A binder at this site has to cover aromatic and aliphatic side chains that lie among lysines and acidic residues, on a surface made of helices and loops. Burying the nonpolar groups is favorable, but any charge or backbone polar group that loses its water needs a new partner. The target was the Helicobacter ATPase YjeE, and the starting point was a 91-residue minibinder.

Target sequence: MQALLSIVTKENSIEQVIDSILHYQTLGISIFLLSGDIGIGKTFLVSHYAKKIHAKGVSSPSFSFIQEYSIPNQTIHINYDKHIDNIPSIYHYDLYLKDYSLVKYELFESISKQGVHFIEWGNKEIATQIDKLGFSNILIEIKVNNNERIYEFYSFAK

Starting binder: MSPYEKYAEELIEFLMEEYEELRKELRKGNERGNDDAEAALEAFRNAKRELRQMLVEVFRAMNNKSLSDDEKMEKLRAILEKALRFAERFQ

Here is the predicted structure of the unmutated complex.
């Protein structure tokens, strides 16, 4: 995997990360894996993304490892001359405590659906498998250093 | 690993090899940059969509809890026949 971008933010400045995700969506990326320690802010990032694009159905945690949030039929403007046309849904995955061998085909089928996909507890190995199946993706690694969150974006370069 | 799981992995690998061949042809077409290149690009997009659909059929068969092992094998064999017919169109 190849490093694309590193964003250093304070706790309340997630907007730059969201704008970068939206930018990569204009380049055709619809799958984002989130890696980082428990409580690092993976779910927080997804919630803020959903809020920015007015997704509906963002709710309490589910026992299903896949949640779907609907997006109103609209054009989403990003940078004054760029936009994302109608995407129907956010798909939000939680791989925590899952036996990957038991859920991988459900994951693979779900990421083939039209929408934007956020996979919490993804990693480099899963990102590589998804890329090998022809699904372009970005891995976002989230770390904390000295009260700052660091978001590092990686892609499988080819 | 069960026989249908191994079969599915081999079928996925075959489909991904066909996908890589299409990507190589797309790169060659983009270097031309003319109206014939746009028609070739559209044909490439349609072929890519067809390969993606076959790949998704494999995932659905593997994920379908209502299918027996034999039923999964039968579905995987049918998908392979589609993939072989697809590959013949590009020979």
């Amino acid at each position: 995997m190849q490093a694309l971008l590193s964003i250093v933010t304070k706790e309340n400045s997630i907007e730059q990360v969201i704008d970068s995700i939206l930018h990569y969506q204009t380049l055709g990326i619809s799958i984002f894996l989130l890696s980082g320690d428990i409580g690092i802010g993976k779910t927080f990032l997804v919630s803020h993304y959903a809020k920015k694009i007015h997704a509906k159905g963002v709710s309490s945690p589910s026992f299903s490892f896949i949640q779907e949030y609907s997006i109103p039929n609209q054009t989403i403007h990003i940078n004054y001359d760029k936009h994302i046309d109608n995407i129907p849904s956010i798909y939000h995955y939680d791989l925590y405590l899952k036996d990957y061998s038991l859920v991988k085909y459900e994951l693979f089928e779900s990421i083939s659906k039209q929408g934007v996909h956020f996979i919490e507890w993804g990693n480099k190995e899963i990102a590589t498998q998804i890329d090998k199946l022809g699904f372009s993706n970005i891995l976002i690694e989230i770390k904390v250093n000295n009260n700052e969150r660091i978001y590092e974006f990686y892609s499988f370069a080819k | 690993m069960s026989p249908y799981e191994k079969y599915a992995e081999e079928l996925i690998e075959f489909l991904m090899e066909e996908y890589e061949e299409l990507r190589k042809e797309l790169r060659k077409g983009n270097e031309r940059g003319n109206d014939d290149a746009e028609a070739a690009l559209e044909a490439f997009r349609n072929a890519k969509r067809e390969l993606r659909q076959m790949l998704v059929e494999v995932f659905r068969a593997m994920n379908n809890k209502s299918l027996s092992d034999d039923e999964k094998m039968e579905k995987l064999r049918a998908i392979l026949e589609k993939a072989l017919r697809f590959a013949e169109r590009f020979q």

All structures and binding outcomes here are computed predictions, with no measurements behind them. In the starting model, binder helix 2 made most of the contacts, reaching from target Y105 to F135, with help from helix 1. Every change was made to the binder and judged against the working design, the best sequence up to that point.

## Design 1: R60H

Binder R60, on helix 2, lay against target E109 and formed a salt bridge with it. With R60H, the binder was predicted to bind about as tightly, and the change was not kept. Histidine hydrogen-bonded to E109, suggesting that a polar contact could stand in for the charge pair.

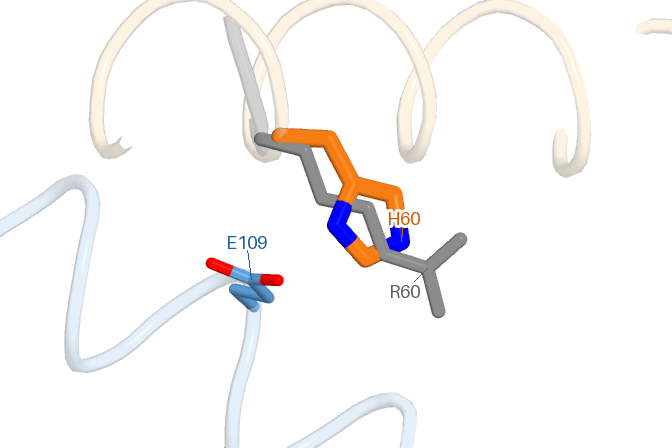
R60H beside target E109, with the old side chain in gray, the new one in orange and target residues in blue. Throughout, dashed lines are the polar contacts of just the one model drawn; some don't hold up in repeat predictions, and the text doesn't count them.

## Design 2: R52P/R60A

On binder helix 2, R52 hydrogen-bonded to the target G134 backbone and rested on F135, while R60 paired with target E109. In the modelled complex, the R52P/R60A variant bound far less favorably and was dropped. It could not be placed reliably on the target. Proline may have distorted the helix, but both arginine side chains were also gone, leaving the cause unresolved.

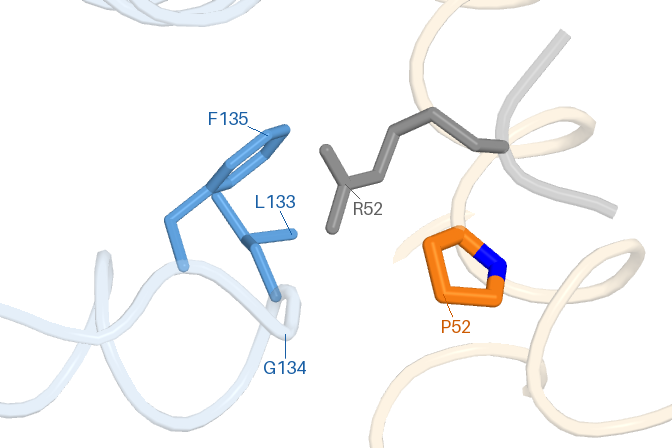
R52P with target L133, G134 and F135.

## Design 3: V56T

Binder V56, on helix 2, only grazed target S112. V56T was predicted to be neutral for binding, so valine stayed. Threonine is similar in size and made the same marginal contact, with no evident gain from its hydroxyl.

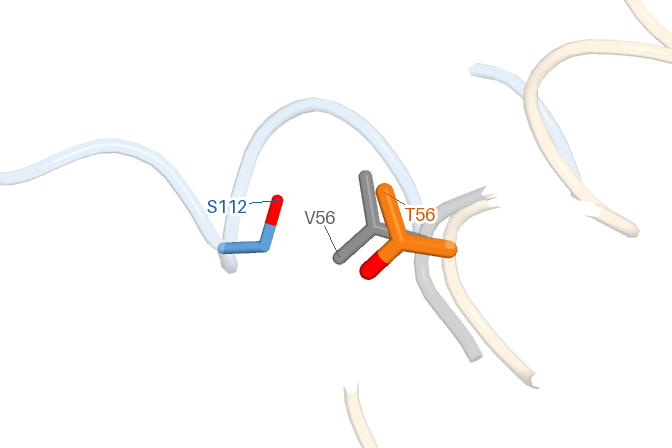
V56T beside target S112.

## Design 4: R23N/R52Y

Binder R23, on helix 1, just reached target K158, and R52 engaged target G134 and F135. With R23N/R52Y, predicted binding was much weaker, and the pair was discarded. No dependable binding geometry emerged. Tyrosine may have been unable to reproduce arginine's backbone hydrogen bond, although R23N could also have contributed.

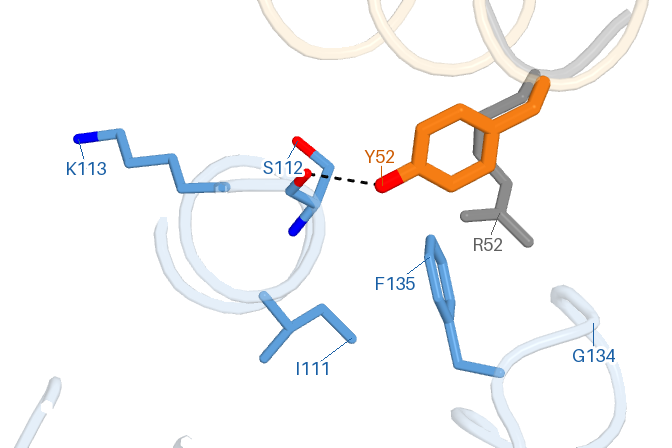
R52Y with target I111, S112, K113, G134 and F135.

## Design 5: M16A/N63K

Binder M16, on helix 1, leaned on target L133. N63, on binder helix 2, touched target Y105 and E106 and hydrogen-bonded to E109. The M16A/N63K variant was computed to bind far more favorably and became the working design.

A16 only brushed target K132 and L133, while K63 kept asparagine's neighbors and formed a salt bridge with E109. Binder Y19 now met target G134, and binder L55 replaced F59 against L133. Removing methionine's bulk may have let the helices settle better, but this design alone could not apportion the credit.

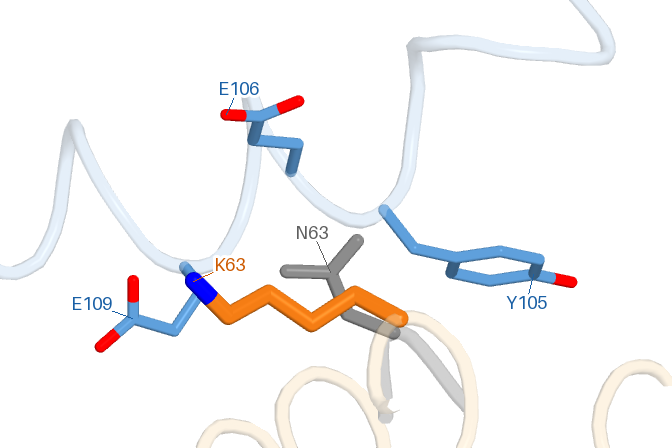
N63K among target Y105, E106 and E109.

## Design 6: R52E/L55W

Binder R52 held target G134 and F135, and L55, a turn along helix 2, sat against target L133. R52E/L55W was predicted to be highly detrimental and was rejected. The model gave no trustworthy arrangement of the complex. Glutamate cannot donate arginine's hydrogen bond, and tryptophan may have crowded L133, so either could have been responsible.

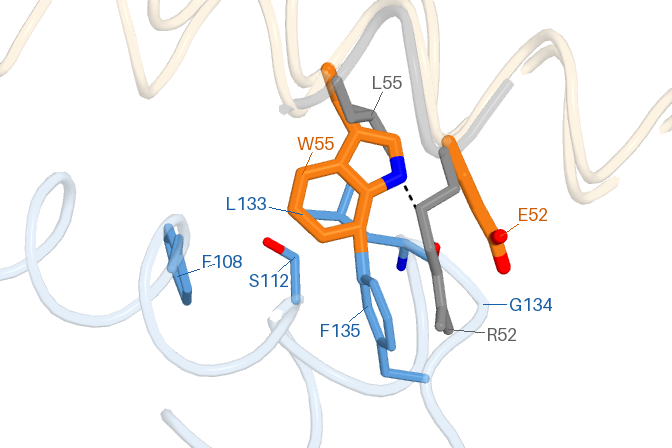
R52E/L55W with target F108, S112, L133, G134 and F135.

## Design 7: R52K

Here binder R52, the partner of target G134 and F135, changed alone. With R52K, the binder was predicted to bind less tightly, so arginine stayed. Lysine still hydrogen-bonded to the G134 backbone and touched both residues, so the contacts did not explain the loss. Arginine's broad, flat guanidinium group may suit this loop in a way that positive charge alone does not.

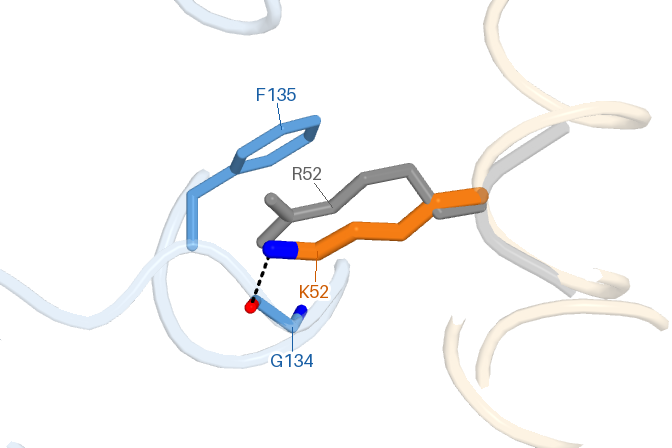
R52K beside target G134 and F135.

## Design 8: E9V

In the working design, E9 on helix 1 formed a salt bridge with target K104 and a hydrogen bond with Y105. The modelled E9V variant bound less favorably and was set aside. Valine made no lasting contact with the target, and the missing polar interactions probably accounted for the decline.

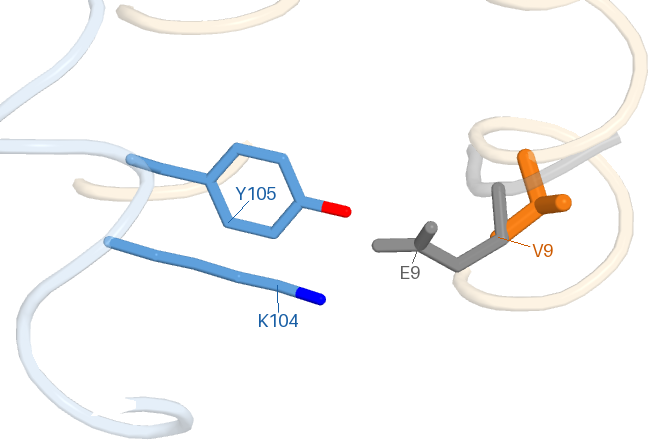
E9V with target K104 and Y105.

## Design 9: F59P

Binder F59, on helix 2, nestled against target F108, E109 and F135. F59P was predicted to harm binding severely and was not kept. The binder's placement became uncertain. Proline removes the aromatic ring and lacks the backbone NH that a helix uses, so lost packing and helix distortion were both plausible causes.

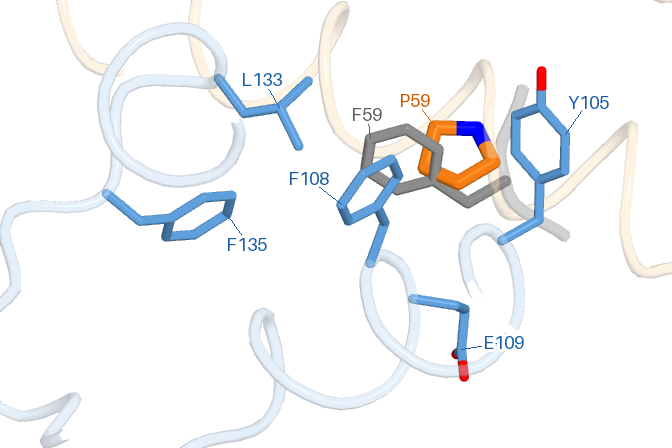
F59P among target Y105, F108, E109, L133 and F135.

## Design 10: K63N

Binder K63 touched target Y105 and E106 and paired with the charge of E109. With K63N, which restored the starting residue, predicted binding was tighter, and this became the working design.

Asparagine hydrogen-bonded to E109 and to the backbones of Y105 and E106, while binder K48 gained a bond to the target G134 backbone. The short amide seemed to fit better than a long, charged chain. Only M16A now separated the binder from the start, which identified it as the source of the gain in design 5.

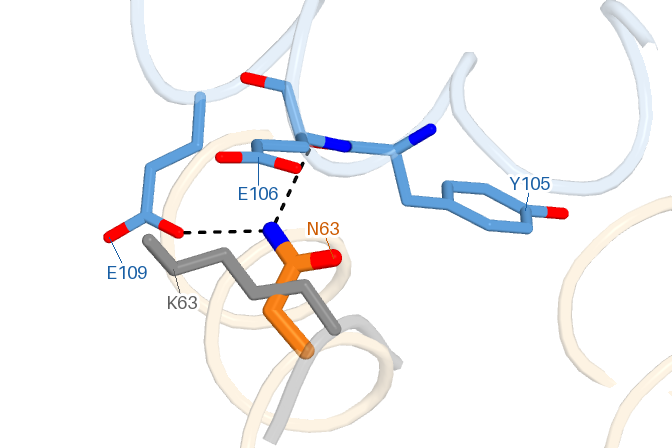
K63N among target Y105, E106 and E109.

## Design 11: E20Q

Binder E20, on helix 1, had no persistent target contact. In the computed complex, the E20Q variant bound about as favorably as the working design, which stayed unchanged. Glutamine hydrogen-bonded to the target K132 backbone, but binder K48 lost its bond to target G134, perhaps offsetting the gain.

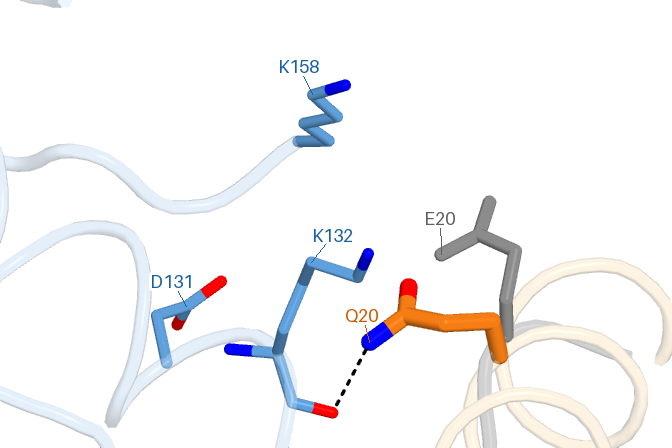
E20Q with target D131, K132 and K158.

## Design 12: A16L

Binder A16 made only glancing contact with target K132 and L133. A16L was predicted to be strongly detrimental, so alanine remained.

Leucine pressed against L133, and binder F59 shifted from target F135 to L133. The salt bridge from binder E9 to target K104 disappeared, as did the bond from binder K48 to target G134. Since methionine had also fared poorly against alanine, bulk here probably pushed the interface out of its preferred alignment.

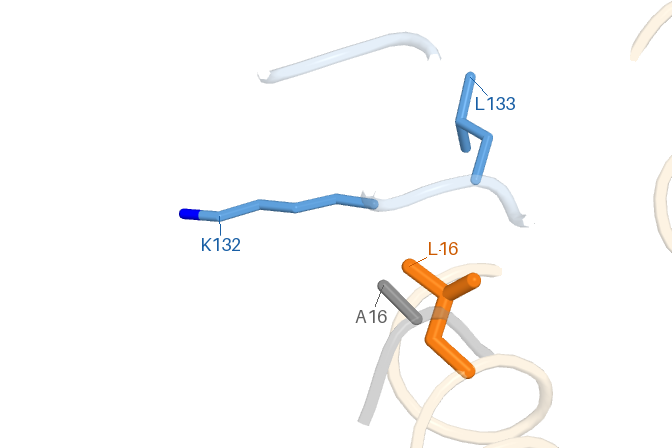
A16L beside target K132 and L133.

## Design 13: L55K/R60Q

Binder L55 covered target L133, and R60 formed a salt bridge with target E109. With L55K/R60Q, the binder was predicted to bind much less tightly, and neither change was kept.

K55 hydrogen-bonded to the L133 backbone, and Q60 touched E109 without a charge pair. Binder K48 and R52 lost their bonds to target G134, and binder I12 left target Y105. Because R60H had been tolerated, placing a charge at nonpolar position 55 was the likelier cause, though it was not tested alone.

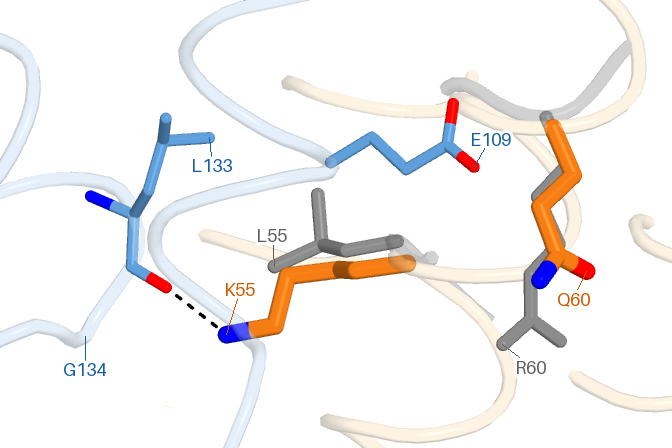
L55K/R60Q with target E109, L133 and G134.

## Design 14: E9F/N63Y

Binder E9 made polar contacts with target K104 and Y105, and N63 hydrogen-bonded to target Y105, E106 and E109. The modelled E9F/N63Y variant bound far less favorably and was discarded. Its position on the target was too uncertain to interpret. Large rings may have disrupted the hydrogen bonding around Y105, but their separate effects were unknown.

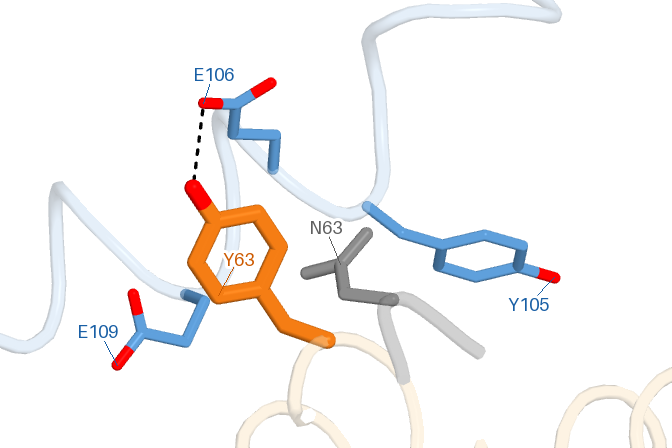
N63Y among target Y105, E106 and E109.

## Design 15: E20Q/M62V

Binder E20 lacked a stable target partner, while M62, on helix 2, rested on target Y105. E20Q/M62V was predicted to be neutral and was not carried forward.

Valine still reached Y105. Binder Q20 and R27 gained hydrogen bonds to the backbones of target K132 and K158, respectively. Meanwhile, binder K48, R60 and N63 lost polar links to target G134, E109 and E106, respectively, so gains and losses may have cancelled.

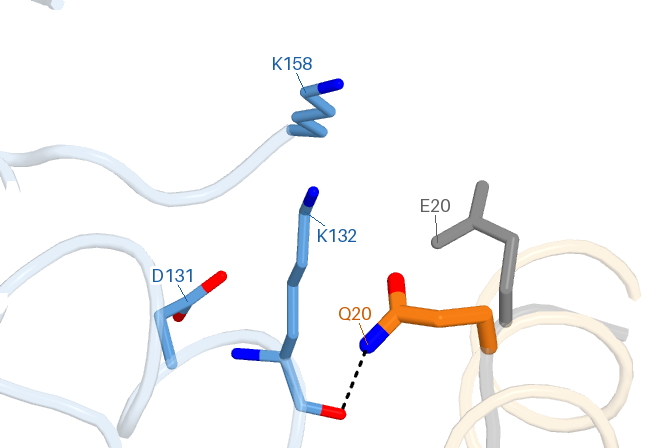
E20Q near target D131, K132 and K158.

## Design 16: E9D/I12V

On binder helix 1, E9 engaged target K104 and Y105, and I12 lay against target Y105 and L133. With E9D/I12V, the binder was predicted to bind more tightly and became the working design.

D9 kept the salt bridge and hydrogen bond and added a backbone hydrogen bond with Y105. V12 retained isoleucine's partners, although binder K48 let go of target G134. Each new side chain was one carbon smaller, which may have let helix 1 sit closer, but neither change could be credited alone.

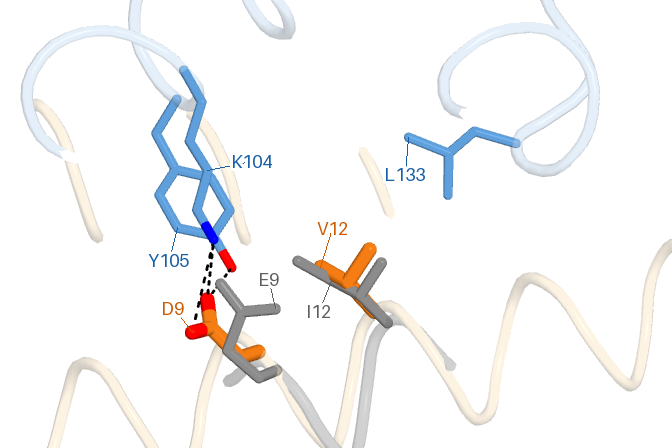
E9D/I12V with target K104, Y105 and L133.

## Design 17: Y19H

Binder Y19, on helix 1, lay over target G134. In the modelled complex, the Y19H variant bound about as favorably, and tyrosine stayed. Histidine kept the G134 contact and hydrogen-bonded to the target K132 backbone, while binder N63 lost its bond to the target E106 backbone. Either ring seemed adequate to cover the glycine.

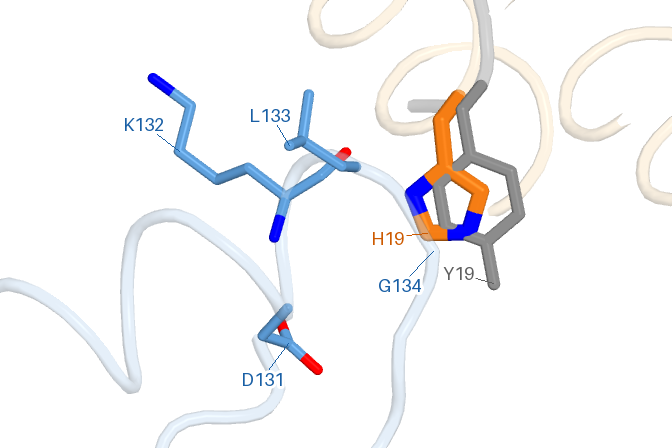
Y19H with target D131, K132, L133 and G134.

## Design 18: D9E/F59Y

Binder D9 bonded to target K104 and Y105, and F59 sat among target Y105, F108, E109 and F135. D9E/F59Y was predicted to weaken binding greatly and was rejected.

E9 kept the K104 salt bridge but not the Y105 hydrogen bonds, and binder V12 also lost Y105. Y59 no longer met F135. The added hydroxyl may have been poorly accommodated among the aromatic rings, though the longer acid could have shared responsibility.

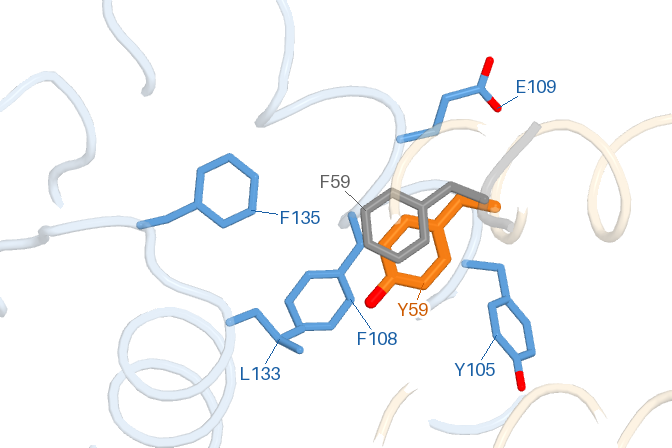
F59Y among target Y105, F108, E109, L133 and F135.

## The resulting binder

Design 16 was the best overall, carrying E9D/I12V/M16A relative to the start. It was predicted to bind far better than the starting binder, and its interface was modelled with confidence.

Final binder: MSPYEKYADELVEFLAEEYEELRKELRKGNERGNDDAEAALEAFRNAKRELRQMLVEVFRAMNNKSLSDDEKMEKLRAILEKALRFAERFQ

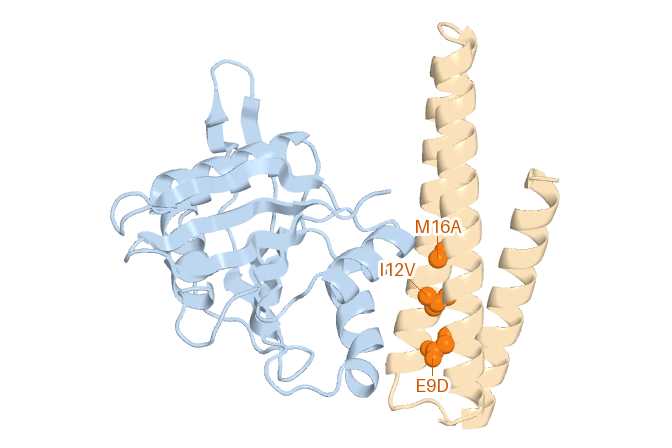
The whole final complex, with the target in pale blue, the binder in pale orange and side chains that differ from the start as orange spheres.

## What this target wants

On binder helix 1, the predictions favored compact side chains. The clearest case was alanine at 16, facing target K132 and L133. Position 9 favored an acid for target K104 and Y105, with aspartate and a valine at 12 the best combination tried.

On helix 2, they favored arginine at 52 for the target G134 backbone and F135, and asparagine at 63 for target Y105, E106 and E109. Between these polar anchors, the best models had leucine at 55 against target L133 and phenylalanine at 59 among the target's aromatic rings, though these were tested only through paired changes or proline. Binder positions 19, 20, 56, 60 and 62 tolerated modest substitutions without predicted gain, even when a new hydrogen bond appeared.

The predictions argued against bulk at 16, loss of the acid at 9, lysine at 52 or 63, and proline within helix 2. Less certainly, because the changes came in pairs, they also disfavored lysine or tryptophan at 55 and tyrosine at 59 or 63.